Engineer: A lone histidine sits among the largely hydrophobic strand residues of this site, on a bacterial DUF3224 domain-containing protein. The binder is a nanobody, and both chains are numbered sequentially.

Target: MTQHAKGSFEVKIIPQSPTTDSTLGRMDIDKTYHGDLEAHATGTMLTAMGSGQGNGVYVAVERVTGALAGKSGSFALAHKGVMDNGAQSLVITIVPESGTGALAGITGSLNIIIKDGGHFYTLDYTLPQ

Starting binder: QVQLQESGGGLVQAGGSLRLSCAASGTLSSNNSMGWYRQAPGKEREFVATIDTGGSTDYADSVKGRFTISRDNAKNTVYLQMNSLKPEDTAVYYCAVLDIPGGIYPQIRVYWGQGTQVTVSS

Here is the predicted structure of the unmutated complex.
Amino acid sequence: MTQHAKGSFEVKIIPQSPTTDSTLGRMDIDKTYHGDLEAHATGTMLTAMGSGQGNGVYVAVERVTGALAGKSGSFALAHKGVMDNGAQSLVITIVPESGTGALAGITGSLNIIIKDGGHFYTLDYTLPQ
Amino acid sequence: QVQLQESGGGLVQAGGSLRLSCAASGTLSSNNSMGWYRQAPGKEREFVATIDTGGSTDYADSVKGRFTISRDNAKNTVYLQMNSLKPEDTAVYYCAVLDIPGGIYPQIRVYWGQGTQVTVSS
């Protein structure tokens, strides 16, 4: 049965040393999750800019460690966000078999909602019984 | 297109102070952060300090209490006040701007300056 978690997060995105291709970017990510997920995450983001405004991609991986609805453990997320001539798409999924502790076997997906400068998430997930 | 120009580097005795400036030309969105990074010879570039448009700051542990970052949003200029300088602070200091128009991550852009040398003699 799919379960639902929600809350907010803060994120720091810290650029790494530039490459010779200025259209590519590399960043460290540091996040704190609040709400049904009380956790800290670290990860890496890579970016590529397309030509003109409204074109680009980011990919990222992060490991989330803490508690989800009171269950302690960790899991990893993989992100792909695309902007194609202003049209946005975002897919964030739990990495297969990345769960640990009470979160072993977790599967699911996460959405990000940005509202009034705040960052919010929803997580739809399943744990084995 | 955003270009960054650092200034204020130089030679200073240990215990002394320097103030770095970095002016951004071109257009930045209202959702950006400006920061300072440094690279000593033979070492990786490391984070020093960052500040967003709302004035929220973060510092590397090695500089807390000695360095202060600030910005002038009207001039798109970031400053680093460096006090109680130590020889281990010797590095090229780079300004960087992280711009995220509308908070939309696929539109994220990072701009780097050319760097300014800071040398702290013992």
């Amino acid at each position: 049965m799919t379960q639902h978690a929600k809350g907010s997060f803060e994120v720091k995105i810290i650029p790494q040393s530039p490459t010779t291709d200025s259209t590519l970017g590399r960043m460290d990510i540091d996040k704190t999750y609040h709400g049904d997920l009380e956790a800290h995450a670290t990860g890496t983001m890579l970016t590529a800019m397309g030509s003109g405004q409204g074109n680009g991609v980011y990919v990222a991986v992060e490991r989330v460690t803490g508690a989800l609805a009171g269950k302690s453990g960790s899991f990893a997320l993989a992100h792909k966000g695309v902007m194609d001539n202003g049209a946005q798409s975002l897919v964030i999924t739990i990495v297969p078999e990345s769960g640990t502790g009470a979160l072993a076997g977790i599967t699911g997906s996460l959405n990000i909602i940005i509202k009034d400068g705040g960052h919010f998430y929803t997580l739809d997930y399943t744990l084995p019984q | 297109q955003v270009q960054l120009q650092e200034s204020g580097g130089g030679l200073v005795q240990a215990g002394g102070s320097l103030r770095l400036s970095c002016a951004a030309s071109g257009t930045l969105s209202s959702n950006n952060s400006m920061g300072w990074y440094r690279q000593a010879p033979g070492k990786e570039r490391e984070f020093v300090a960052t500040i967003d448009t709302g004035g929220s700051t973060d510092y590397a542990d090695s500089v807390k209490g000695r360095f202060t970052i600030s910005r002038d949003n009207a001039k798109n200029t970031v400053y680093l006040q460096m006090n109680s300088l130590k020889p281990e602070d010797t590095a090229v200091y780079y300004c960087a701007v992280l711009d995220i128009p509308g908070g939309i991550y696929p539109q994220i852009r990072v701009y780097w300056g050319q760097g300014t040398q800071v040398t702290v003699s013992s």

Analyst: That is the target's His119. The binder's CDR3 covers the strands, while its framework meets target Ile14, Pro15 and the following loop. Every structure and binding effect here is computed, not measured.

Engineer: What is the expected outcome of proline 106 to alanine in CDR3?

Analyst: Probably improved binding. Alanine keeps proline's contacts with target Val82 and Met83 but leaves Tyr58 and Gly81. A smaller, less constrained residue may let the loop settle better. This mutant becomes the template, the design that further substitutions build on.

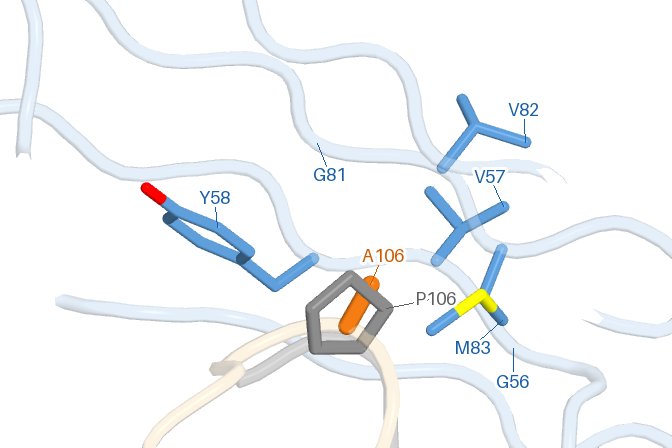
Proline 106 to alanine near target Tyr58, Val82 and Met83, with the old side chain gray, the new orange and the target blue. Each close-up shows one of several predicted models, with close polar atoms joined by dashes; the text goes by what most predictions agree on, which may be fewer bonds.

Engineer: Rate aspartate 58 to glutamine in CDR2.

Analyst: Neutral, most likely. Glutamine still lies against target Lys12 but loses the salt bridge, suggesting that the charge pair is dispensable. The template stays.

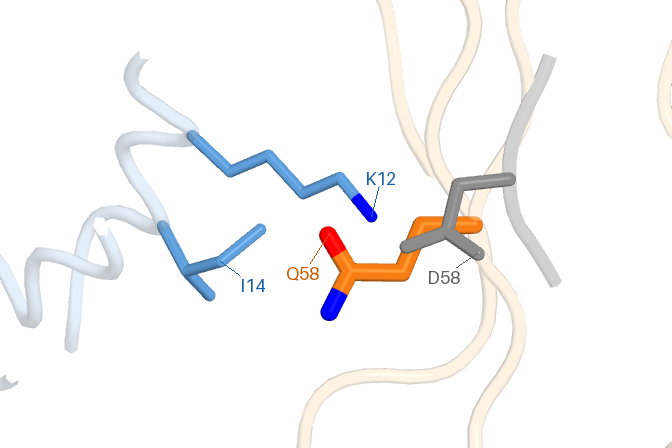
Aspartate 58 to glutamine beside target Lys12 and Ile14.

Engineer: Where does glycine 102 to valine, in CDR3, stand?

Analyst: Behind the template, by prediction. Either residue only grazes target Ile114, but binder Ile108 loses target Ile13 and Thr47, and binder Arg109 loses its hydrogen bond to the target's Asn55 backbone. Valine's branching near the backbone may distort the loop.

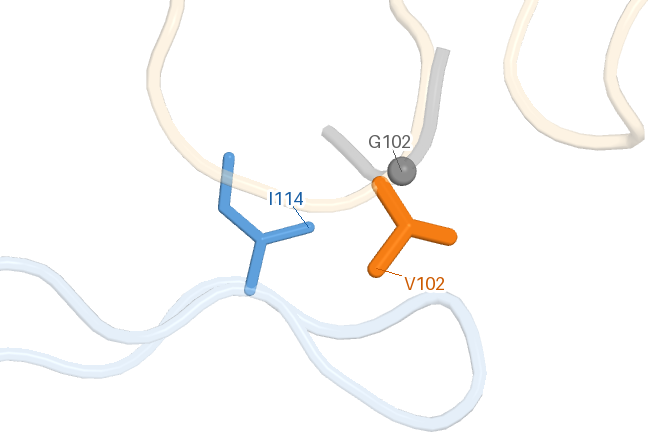
Glycine 102 to valine near target Ile114.

Engineer: Does alanine 106 to leucine make the binder weaker?

Analyst: Yes, weaker in the model. Leucine adds target Tyr58, Gly81 and Gln88, but displaces binder Ile104 from Met83 and Gln88, and the Asn55 hydrogen bond goes. The extra bulk seems to crowd its neighbours, so alanine stays.

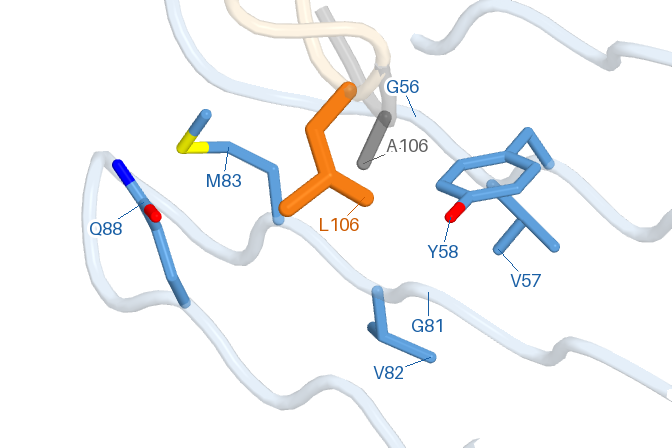
Alanine 106 to leucine among target Tyr58, Val82, Met83 and Gln88.

Engineer: Is aspartate 58 to glutamate, with valine 110 to serine in CDR3, an improvement?

Analyst: No, a predicted regression. Glutamate preserves the salt bridge to target Lys12, while serine hardly reaches target Pro15 and Met27, where valine rests. Lost hydrophobic packing is plausible, though neither substitution is tested alone.

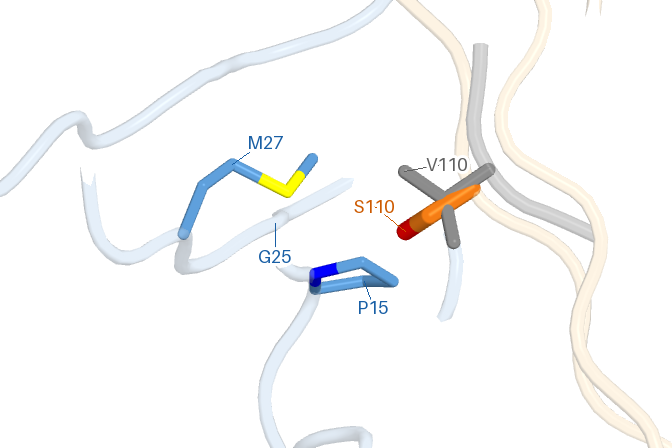
Valine 110 to serine beside target Pro15 and Met27.

Engineer: Will leucine 98 to arginine, with glycine 103 to alanine, both in CDR3, engage the target more strongly?

Analyst: No, the prediction is far weaker. Arginine keeps target Ile13 and adds Pro15, but brings charge to a nonpolar patch. Alanine, like glycine, only brushes target Ile114, and binder Ala106 loses Met83. Either substitution could be responsible.

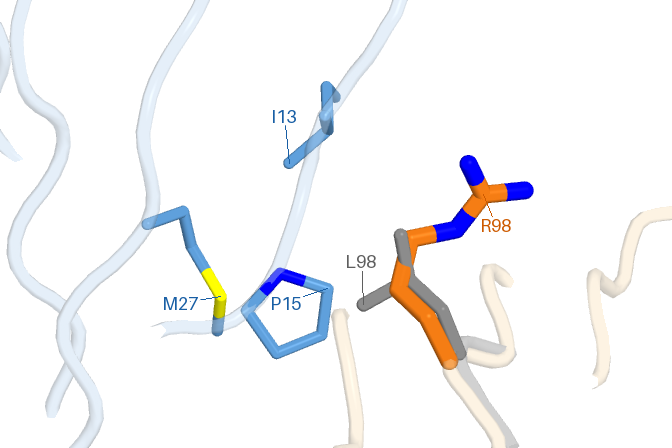
Leucine 98 to arginine near target Ile13, Pro15 and Met27.

Engineer: What should we expect from aspartate 58 to histidine with tyrosine 105 to asparagine in CDR3?

Analyst: Probably much diminished binding. Histidine touches target Lys12 without a salt bridge. Asparagine retains target Met45 and Tyr58 but loses tyrosine's Ile13 contact and hydrogen bond to His119. Since glutamine at 58 is tolerated, I suspect the missing ring at 105.

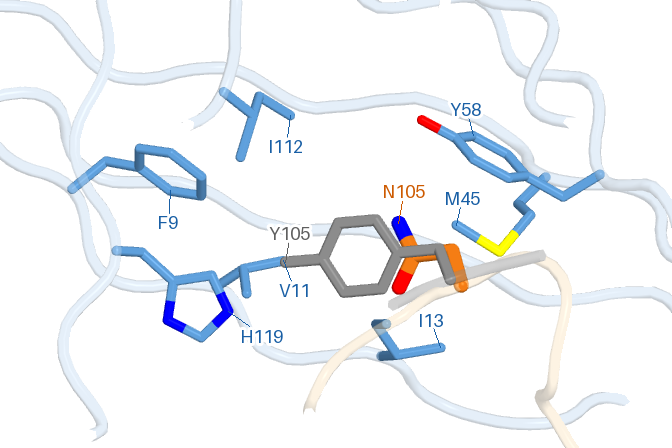
Tyrosine 105 to asparagine among target Ile13, Met45, Tyr58 and His119.

Engineer: Rate tyrosine 105 to phenylalanine together with glutamine 107 to arginine in CDR3.

Analyst: Beneficial, most likely. Phenylalanine trades the hydrogen bond for packing against target His119, keeps Ile13, Met45 and Tyr58, and adds Phe9, Val11 and Ile112. Without its hydroxyl, the ring may fit this hydrophobic pocket better. Arginine keeps target Met83 and adds Gly54, and binder Gly103's backbone now hydrogen-bonds to His119. The pair shares the credit and enters the template.

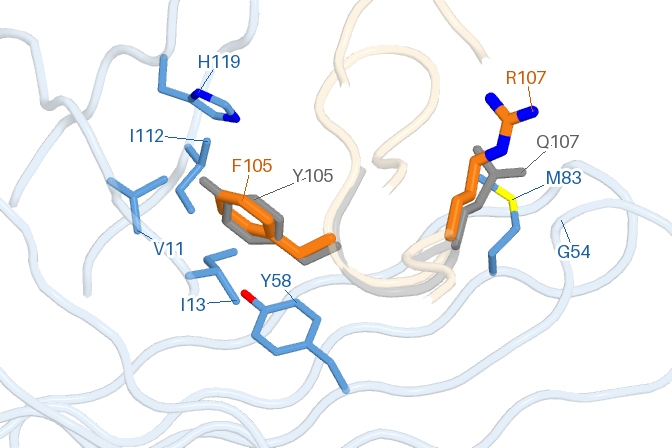
Tyrosine 105 to phenylalanine and glutamine 107 to arginine, with target Val11, Gly54, Tyr58, Met83 and His119.

Engineer: Where does isoleucine 104 to valine, in CDR3, stand?

Analyst: Level with the template, computationally. Isoleucine rests on target Met83, whereas valine only skims Met83, Gln88 and Ile114. That packing appears to matter little, and isoleucine stays.

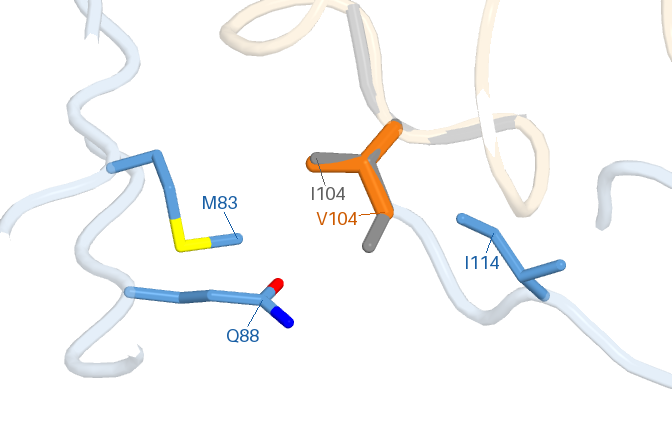
Isoleucine 104 to valine near target Met83, Gln88 and Ile114.

Engineer: Does glycine 102 to glutamate weaken the binder?

Analyst: No, predicted binding is about unchanged. Glutamate, like glycine, scarcely meets target Ile114, and binder Arg45 slips off Pro18. Lacking valine's early branch, it may be easier on the loop, but it is not kept.

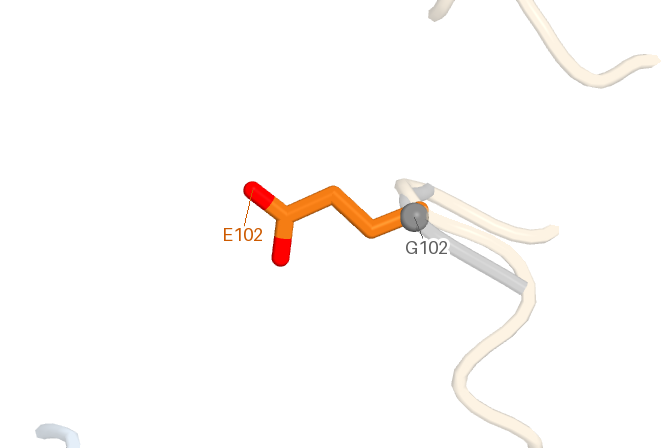
Glycine 102 to glutamate, with no target residue close enough to draw.

Engineer: Is threonine 50 to lysine, in CDR2, an improvement?

Analyst: No, it is modelled as neither better nor worse. Threonine has no stable contact, while lysine reaches target Ile14. The added contact brings no evident benefit, so threonine stays.

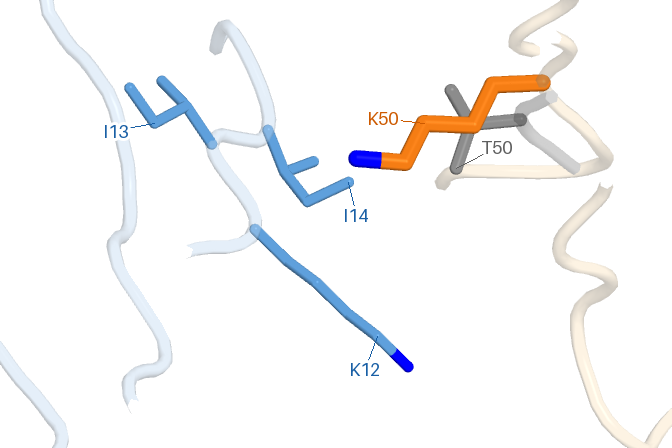
Threonine 50 to lysine near target Lys12, Ile13 and Ile14.

Engineer: Will phenylalanine 105 to leucine, with valine 110 to leucine, engage more strongly?

Analyst: No, less strongly, by prediction. Leucine 110 keeps target Pro15 and Met27, but leucine 105 retains only Tyr58 from the pocket, and binder Gly103 loses its bond to His119. I infer that the pocket needs a broad ring, though both substitutions may contribute.

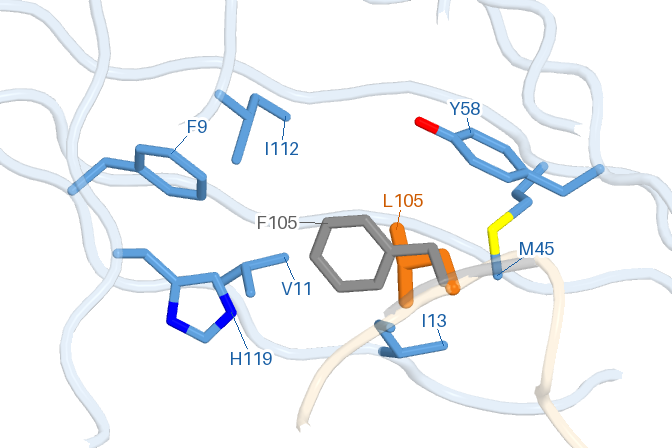
Phenylalanine 105 to leucine among target Phe9, Val11, Tyr58 and Ile112.

Engineer: What is the expected outcome of threonine 50 to tyrosine with phenylalanine 105 to histidine?

Analyst: Probably diminished binding. Tyrosine gains target Ile14. Histidine holds target Ile13, Met45 and Tyr58 but gives up Phe9, Val11, Ile112 and His119. A smaller, polar ring may suit the pocket poorly, although its effect is not isolated.

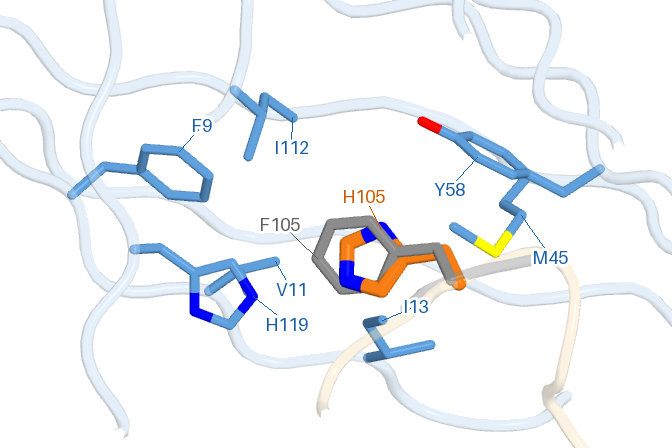
Phenylalanine 105 to histidine among target Phe9, Ile13, Met45 and Tyr58.

Engineer: Rate arginine 107 to glutamine plus arginine 109 to glycine, both in CDR3.

Analyst: Very harmful, most likely. Glutamine keeps target Gly54 but loses Met83. Glycine gives up arginine's packing on target Met49 and its bond to the Asn55 backbone. Earlier templates carry glutamine 107, so I suspect position 109, without being able to separate the two.

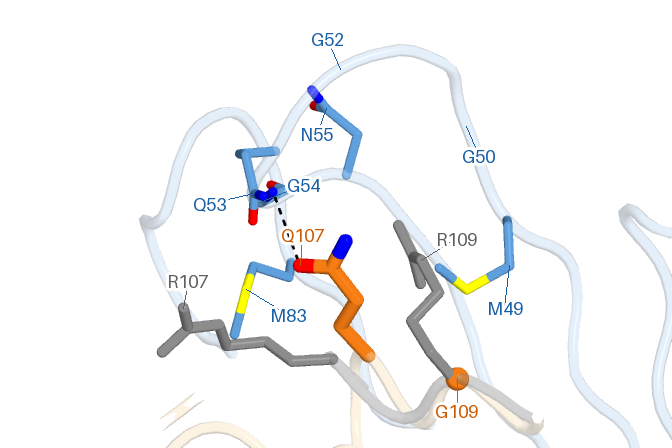
Arginine 107 to glutamine and arginine 109 to glycine near target Met49, Gly54, Asn55 and Met83.

Engineer: Where does leucine 98 to alanine stand?

Analyst: Level with the template in the model. Alanine leaves target Ile13 and just brushes Pro15, but binder Ile100 moves onto Ile13, perhaps compensating. The template is unchanged.

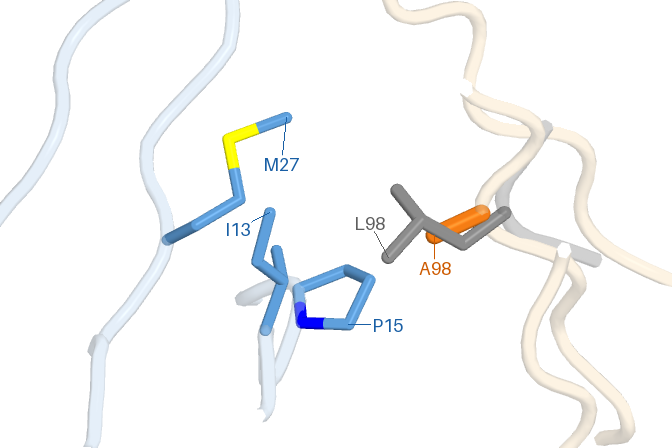
Leucine 98 to alanine near target Ile13, Pro15 and Met27.

Engineer: Does leucine 98 to valine make the binder weaker?

Analyst: No, it is predicted to be stronger. Valine keeps target Ile13 and adds Pro15. The arginine mutant touches both too, so the benefit may lie in doing so with a compact, nonpolar side chain. This becomes the template.

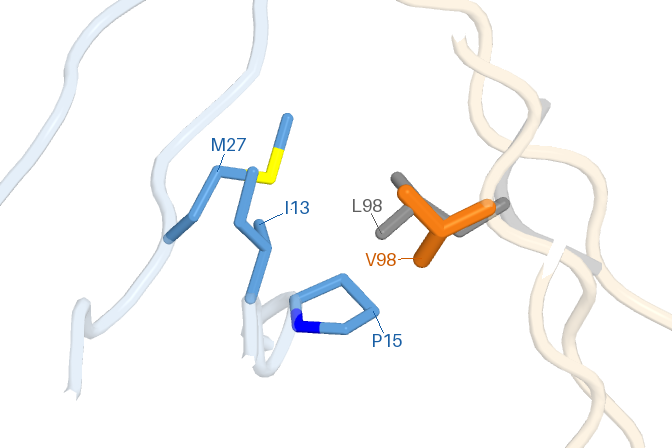
Leucine 98 to valine beside target Ile13, Pro15 and Met27.

Engineer: Which design is best overall?

Analyst: The one carrying Val98, Phe105, Ala106 and Arg107. It is predicted to bind far better than the start, with a confidently modelled interface.

Final binder: QVQLQESGGGLVQAGGSLRLSCAASGTLSSNNSMGWYRQAPGKEREFVATIDTGGSTDYADSVKGRFTISRDNAKNTVYLQMNSLKPEDTAVYYCAVVDIPGGIFARIRVYWGQGTQVTVSS

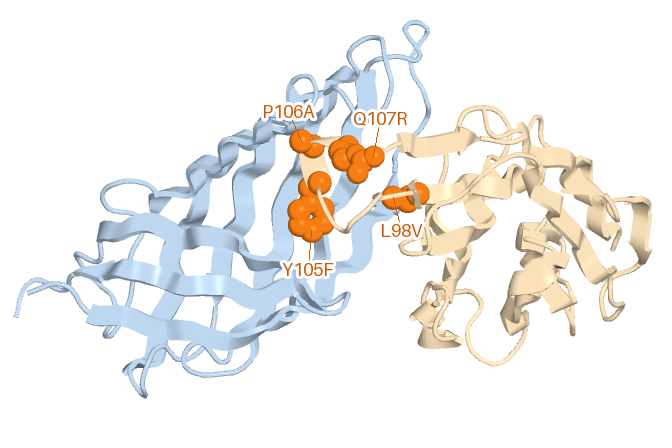
The final complex, with the target pale blue, the binder pale orange and the changed side chains as orange spheres.

Engineer: What does this target want from a binder?

Analyst: The predictions favor hydrophobic side chains of well-matched size. Binder position 105 suits phenylalanine, filling the pocket from target Phe9 to His119, and 106 suits a small alanine against Val82 and Met83. Valines at 98 and 110 cover target Ile13, Pro15 and Met27. Arginines at 107 and 109 lie along the target's Met49 to Asn55 stretch, with 109 bonding to its backbone. Binder Ile108 meets Ile13 and Thr47, while framework Tyr37, Phe47 and Trp112 cover the run from Ile14 to Pro18.

Binder positions 50, 58 and 104 look more forgiving. The predictions disfavor valine at 102 and bulk at 106. On the evidence of paired substitutions only, they also argue against smaller residues at 105, arginine at 98, serine at 110 and glycine at 109.